# Fitting a nanobody to a loop-rich site on Ribonuclease PH

How does a binder grip a surface made largely of loops and small residues? This site on Ribonuclease PH offered exposed backbone, a few hydrophobic side chains and scattered charges, so a nanobody had to cover the greasy parts while satisfying the polar groups beside them.

Target sequence: MKRTAVLRRLRRAARDAGVSYDVVELTNHTGVVVGGVRSTLGRHTEIDDVTVRKFFDQYATVLGKGWWR

Starting nanobody: QVQLVESGGGLVQTGDSLRLSCAASGRTFSTYRMGWFRQAPGKERELVAAIVANGRYTYYADFAKGRFTISRDNAKNMLYLRMSSLKPEDTAVYYCAAYKPSGPFEYARNAAYWGQGTQVTVSS

All structures and binding outcomes here were computed from modelled interfaces, and none was measured. Numbering runs sequentially along each chain, not by an antibody scheme, and residues belong to the nanobody unless labelled as the target's. Each design was made from the best one so far, the baseline, and compared with it.

## 1. S102H

For the S102H variant, we'd expect weaker binding than the baseline's. Serine in this CDR3 position rested against target G35, and histidine did the same, so the contacts did not explain the loss. The starting sequence remained the baseline.

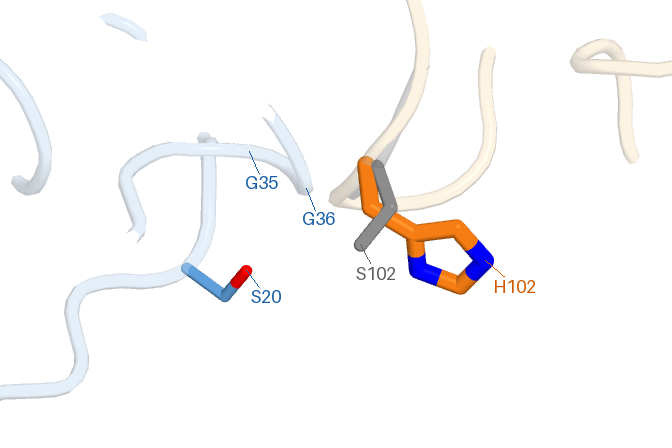
S102H near target S20, G35 and G36, with the old side chain gray, the new one orange and target residues blue. These views use one predicted model apiece and draw its polar contacts as dashes; the text counts only contacts that most of the models share.

## 2. Y57W, S102D and G103A

Together, Y57W, S102D and G103A boosted predicted affinity. In CDR2, tryptophan kept tyrosine's contact with target W67 and the hydrogen bond to its backbone, gave up target G66, and reached the target helix at A13, D16 and A17. In CDR3, aspartate stayed against target G35 and added hydrogen bonds to the backbone and side chain of target S20. Alanine lost glycine's backbone hydrogen bond to target G35 and only grazed target G35 and V62.

Elsewhere, R56 gained a salt bridge with target D16, Y59 met target K65 and P104 met target V62. A53 lost its packing against target A17, and P101 its backbone bond to target S20. The larger ring and new hydrogen bonds plausibly helped, but this design could not apportion the credit. All three replacements entered the baseline.

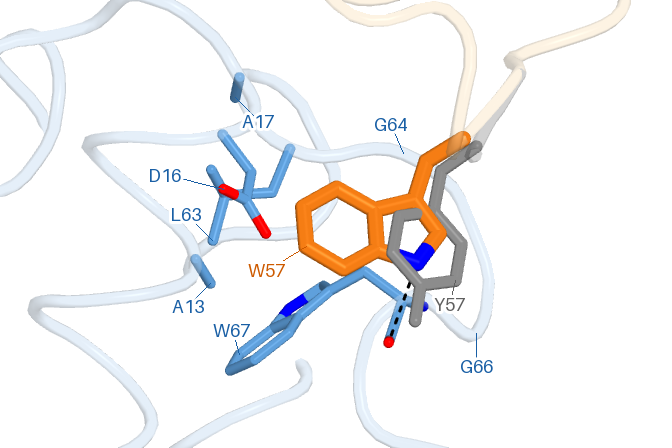
Y57W with target A13, D16, A17, G66 and W67.

## 3. D102Q

The prediction for D102Q was a large setback. Aspartate had hydrogen-bonded to target S20, whereas the glutamine variant could not be placed reliably on the target. Glutamine is longer and neutral, so it may have been a poor match for those donors.

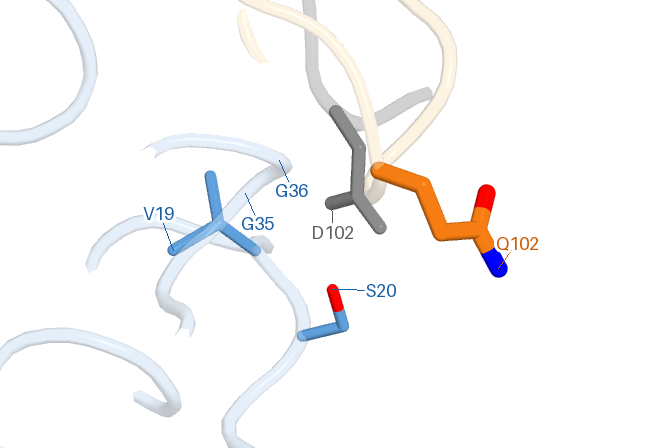
D102Q beside target V19, S20, G35 and G36.

## 4. Y59R

With Y59R, binding was expected to be weaker than the baseline's. This CDR2 tyrosine had lain against target A60 and K65. Arginine instead hydrogen-bonded to the backbone of target T61, and the nanobody shifted.

A53 gained contact with target A17, and W57 with target L63 and G64. However, R33 left target V19, V52 left target L63, and the salt bridge between R56 and target D16 broke. The rearrangement apparently cost more than it returned.

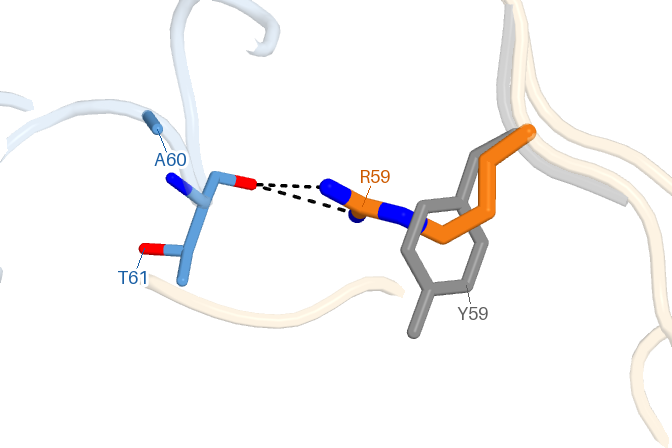
Y59R near target A60 and T61, with the old binder laid onto the new pose.

## 5. Y59L

Y59L severely compromised predicted affinity. No dependable binding arrangement emerged to compare with tyrosine's contacts at target A60 and K65. Leucine is hydrophobic but, like arginine, lacks an aromatic ring, which suggested that tyrosine's shape mattered.

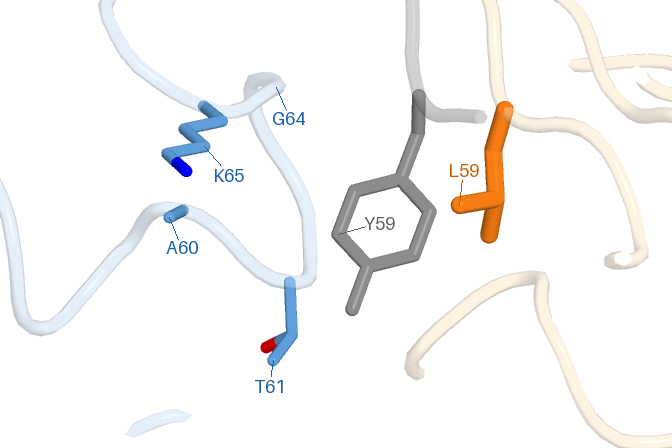
Y59L among target A60, T61, G64 and K65.

## 6. F105K

F105K amounted to a major predicted setback. This CDR3 phenylalanine had nestled against target T61 and V62, with a backbone hydrogen bond to the former. The lysine variant's placement was uncertain, perhaps because a flexible, charged chain suited that partly hydrophobic patch poorly.

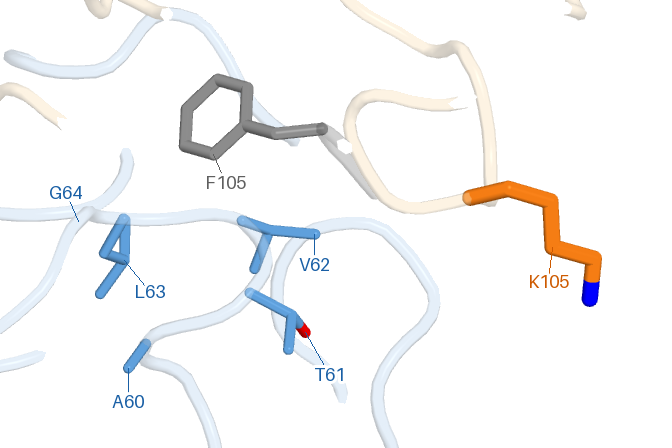
F105K laid onto the earlier pose, near target T61, V62 and L63.

## 7. D102I

For D102I, we'd expect much weaker binding than the baseline's. The complex was too uncertain to reveal new contacts, but isoleucine's side chain cannot accept the hydrogen bonds that aspartate could take from target S20, a likely reason for the loss.

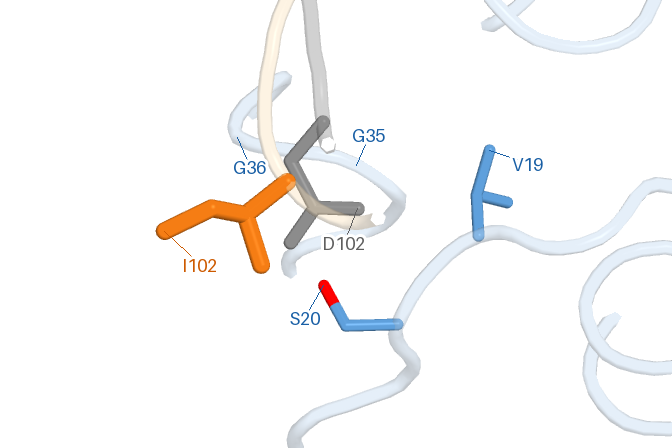
D102I with target V19, S20, G35 and G36.

## 8. R33D, A103Y and P104D

Combining R33D, A103Y and P104D sharply reduced predicted affinity and left no credible pose. R33 in CDR1 had touched target V19, while in CDR3, A103 had skimmed target G35 and V62 and P104 had leaned on target V62. Charge reversal, added bulk or the loss of proline's rigidity could each have been responsible.

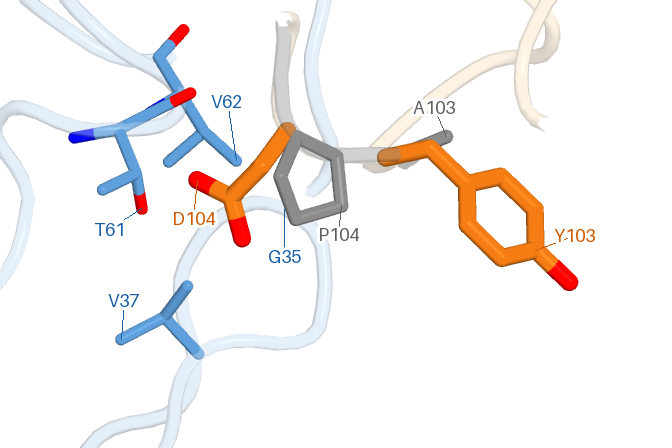
P104D and A103Y laid onto the earlier pose, beside target G35, V37, T61 and V62.

## 9. R33W, A53I and D102N

The computed result for R33W, A53I and D102N was a large setback. The old residues had engaged target V19, A17 and S20 respectively, with A53 in CDR2 bonding backbone to backbone. No trustworthy interface emerged for the new ones. Asparagine resembles aspartate without the charge, but the bulky replacements alongside it prevented any conclusion about charge alone.

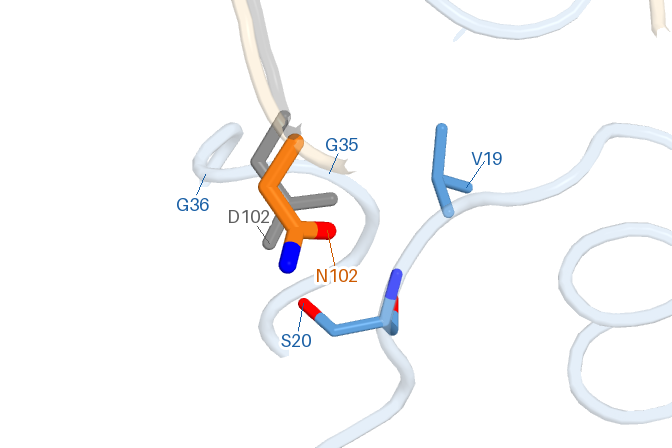
D102N laid onto the earlier pose, near target V19, S20 and G35.

## 10. R33G

Binding of R33G was expected to fall far below the baseline's. Glycine removed the side chain that had covered target V19, and the variant had no well-defined position on the target. Lost packing, lost charge or a looser backbone might explain this.

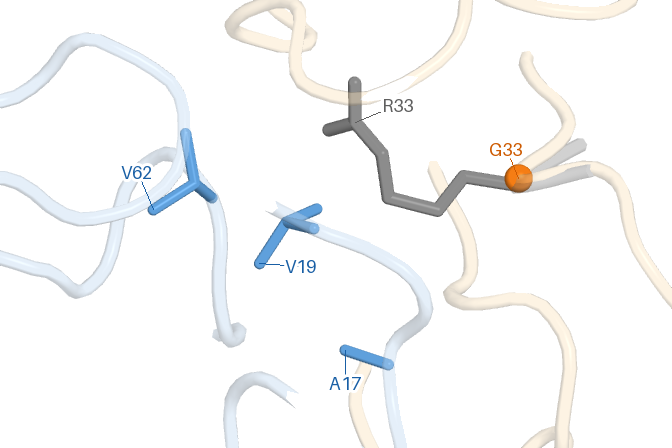
R33G with target A17, V19 and V62.

## 11. R33F, Y59P and D102M

R33F, Y59P and D102M together badly compromised modelled affinity. They replaced the side chains that had met target V19, target A60 and K65, and target S20 and G35, and no reliable complex resulted. Proline may have distorted the backbone and methionine is a poor hydrogen-bond partner, but the effects could not be separated.

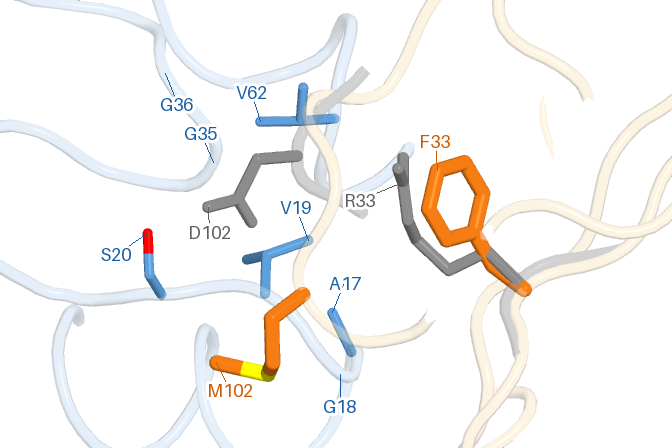
D102M and R33F laid onto the earlier pose, with target V19, S20, G35 and V62.

## 12. D102S

Reverting with D102S was a large predicted setback. Aspartate's bonds to target S20 gave way to an unresolved interface. Serine had been workable in the starting nanobody, so its effect apparently depended on the other residues. In this baseline, the single replacement isolated aspartate's value, probably because serine lacked its reach and charge.

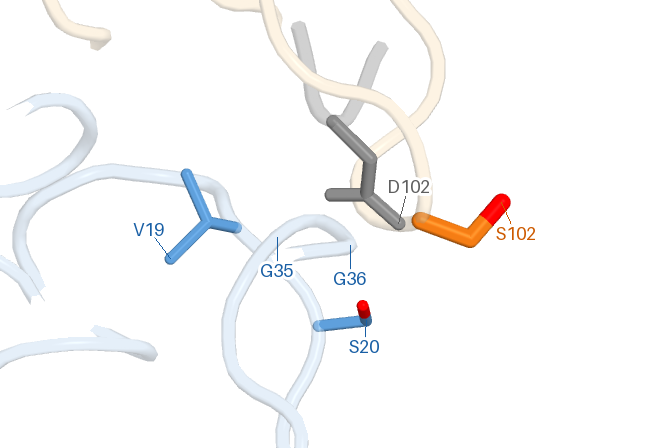
D102S beside target V19, S20, G35 and G36.

## 13. F105I

For the F105I variant, we'd expect far weaker binding than the baseline's. Isoleucine preserved hydrophobicity, yet no convincing fit replaced phenylalanine's against target T61 and V62. A short, branched side chain apparently could not stand in for a flat ring. Design 2 was still the baseline.

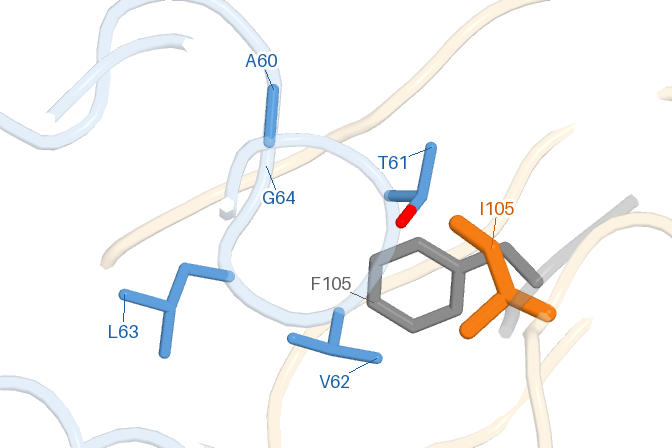
F105I laid onto the earlier pose, by target T61, V62 and L63.

## 14. P101R

P101R greatly boosted predicted affinity. This CDR3 proline had made no consistent contact, whereas arginine lay against target V19. Meanwhile, W57 lost its contact with target A17.

Arginine's long hydrocarbon stem can cover a valine while its charged tip stays in water, and removing proline may also have relaxed the loop. The modest contact change only partly explained so large a gain. P101R joined the baseline.

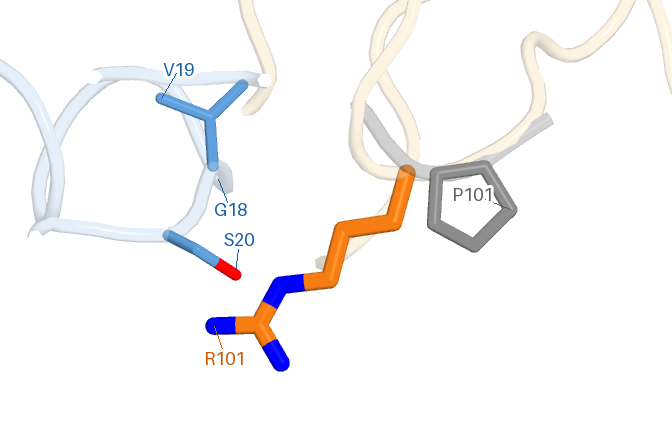
P101R alongside target G18, V19 and S20.

## 15. F105Y

F105Y came out as a severe predicted setback. Phenylalanine had fitted against target T61 and V62, but adding just a hydroxyl left the binding geometry in doubt. That group may have lacked room or a hydrogen-bond partner.

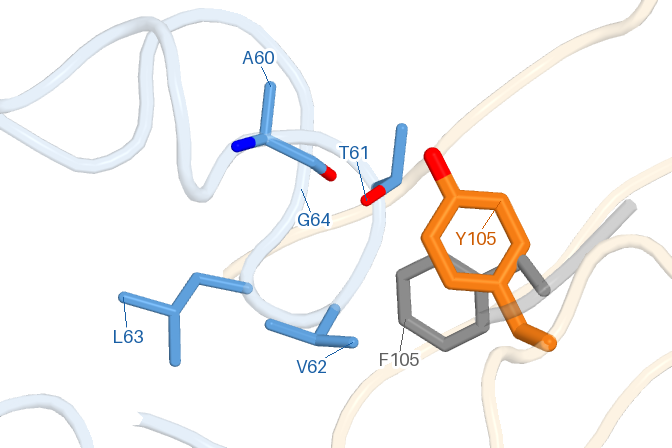
F105Y laid onto the earlier pose, near target T61, V62, L63 and G64.

## 16. P104Y

With P104Y, expected binding was much weaker than the baseline's. Proline had sat against target V62, and the tyrosine variant found no clear placement. The compact proline ring may have both fitted that surface and shaped the loop that presented F105.

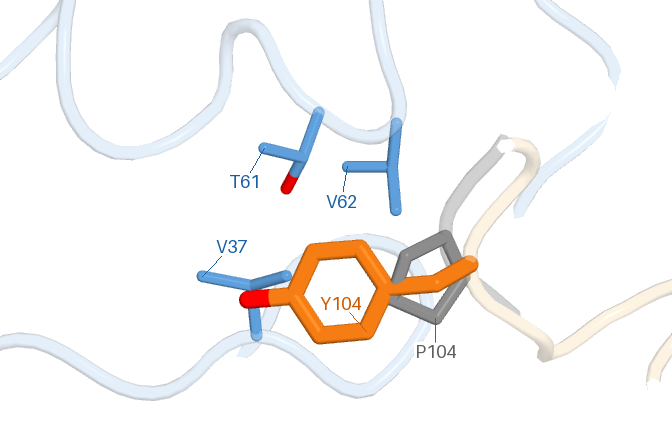
P104Y laid onto the earlier pose, with target V37, T61 and V62.

## 17. A53G, P104S and F105Y

The A53G, P104S and F105Y combination heavily compromised predicted affinity. The old contacts with target A17, V62 and T61 had no reliable counterparts. Glycine and serine could have loosened their loops, but F105Y alone had already caused a large loss, so their contributions remained unknown.

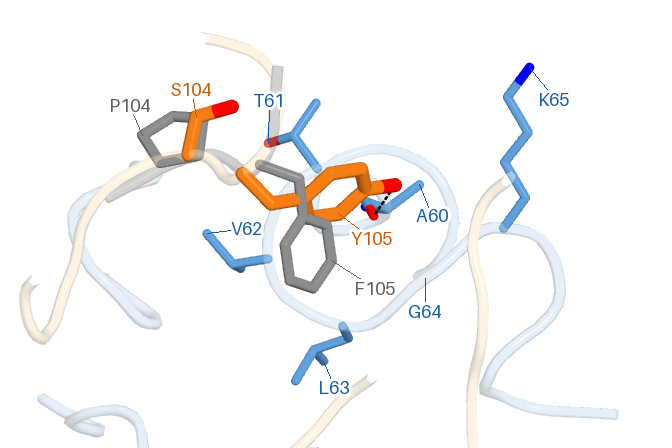
F105Y and P104S near target T61, V62, L63 and K65.

## 18. T31V, A53P and F105L

For T31V, A53P and F105L, the prediction was a major setback, with the pose undetermined. T31 in CDR1 had only brushed target G18, while A53 had bonded to the backbone of target A17 and F105 had covered target T61 and V62. Proline lacks a backbone NH and leucine lacks a ring, but no single replacement could be blamed.

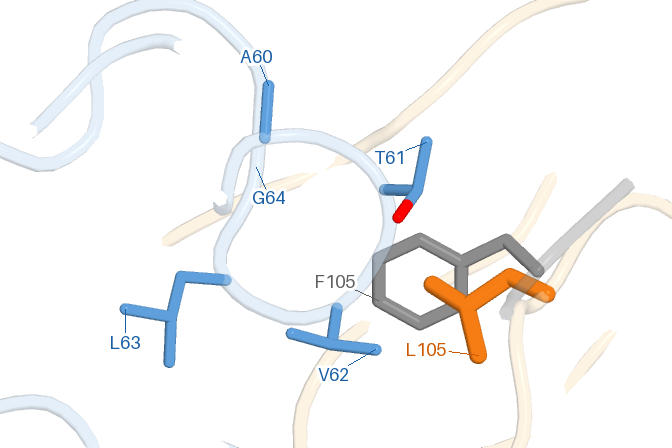
F105L among target A60, T61, V62, L63 and G64.

## 19. A103G

For A103G, we'd expect stronger binding than the baseline's. Alanine had made only glancing contact with target G35 and V62, and glycine restored the backbone hydrogen bond to target G35. F105 also regained target L63, although packing was lost between R33 and target A17, Y59 and target K65, and D102 and target S20.

Removing the methyl group probably let the loop settle closer, which suggested that design 2 had improved despite G103A. The reversion was kept.

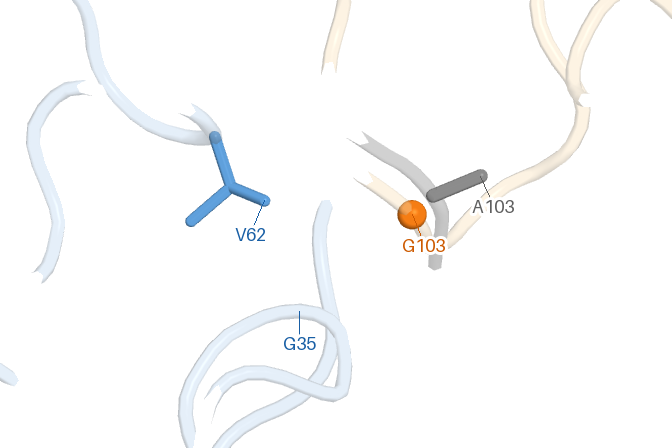
A103G next to target G35 and V62.

## What the predictions favored

Design 19 was the best overall, carrying Y57W, P101R and S102D. Its predicted binding was far better than the starting nanobody's, and its interface was modelled with confidence.

Final sequence: QVQLVESGGGLVQTGDSLRLSCAASGRTFSTYRMGWFRQAPGKERELVAAIVANGRWTYYADFAKGRFTISRDNAKNMLYLRMSSLKPEDTAVYYCAAYKRDGPFEYARNAAYWGQGTQVTVSS

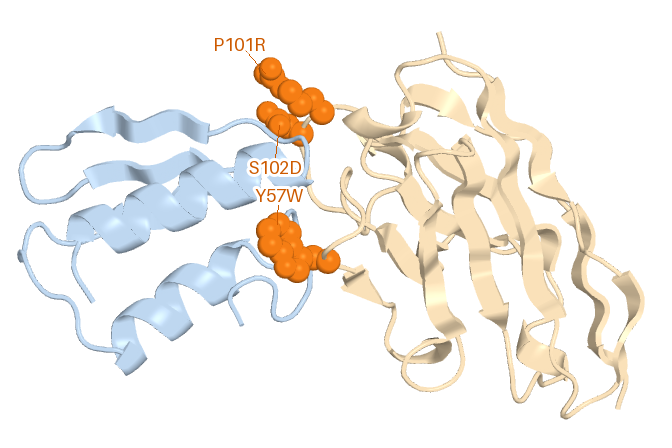
The whole final complex, with the target pale blue, the nanobody pale orange and the side chains changed by Y57W, P101R and S102D as orange spheres.

In CDR1 and CDR2, the predictions favored R33, which covered target V19 and hydrogen-bonded to the backbone of target V62, and an aromatic Y59 against target A60 and T61. A broad W57 spanned target A13, D16 and W67, although its benefit was never isolated. V52 supplied hydrophobic contact with target A17 and L63, while A53, N54 and T58 paired their backbones with target A17, D16 and K65.

In CDR3, they favored a long arginine at 101 over target V19, a short carboxylate at 102 for target S20, and glycine at 103 to reach the backbone of target G35. Proline at 104 and phenylalanine at 105 then covered the target's T61 to L63 stretch.

The changes to avoid, by these predictions, were stripping the side chain from 33, removing the ring at 59, replacing aspartate at 102, and adding bulk at 103 or 104. At 105, even isoleucine and tyrosine fared badly, so the favored choice remained a plain phenyl ring.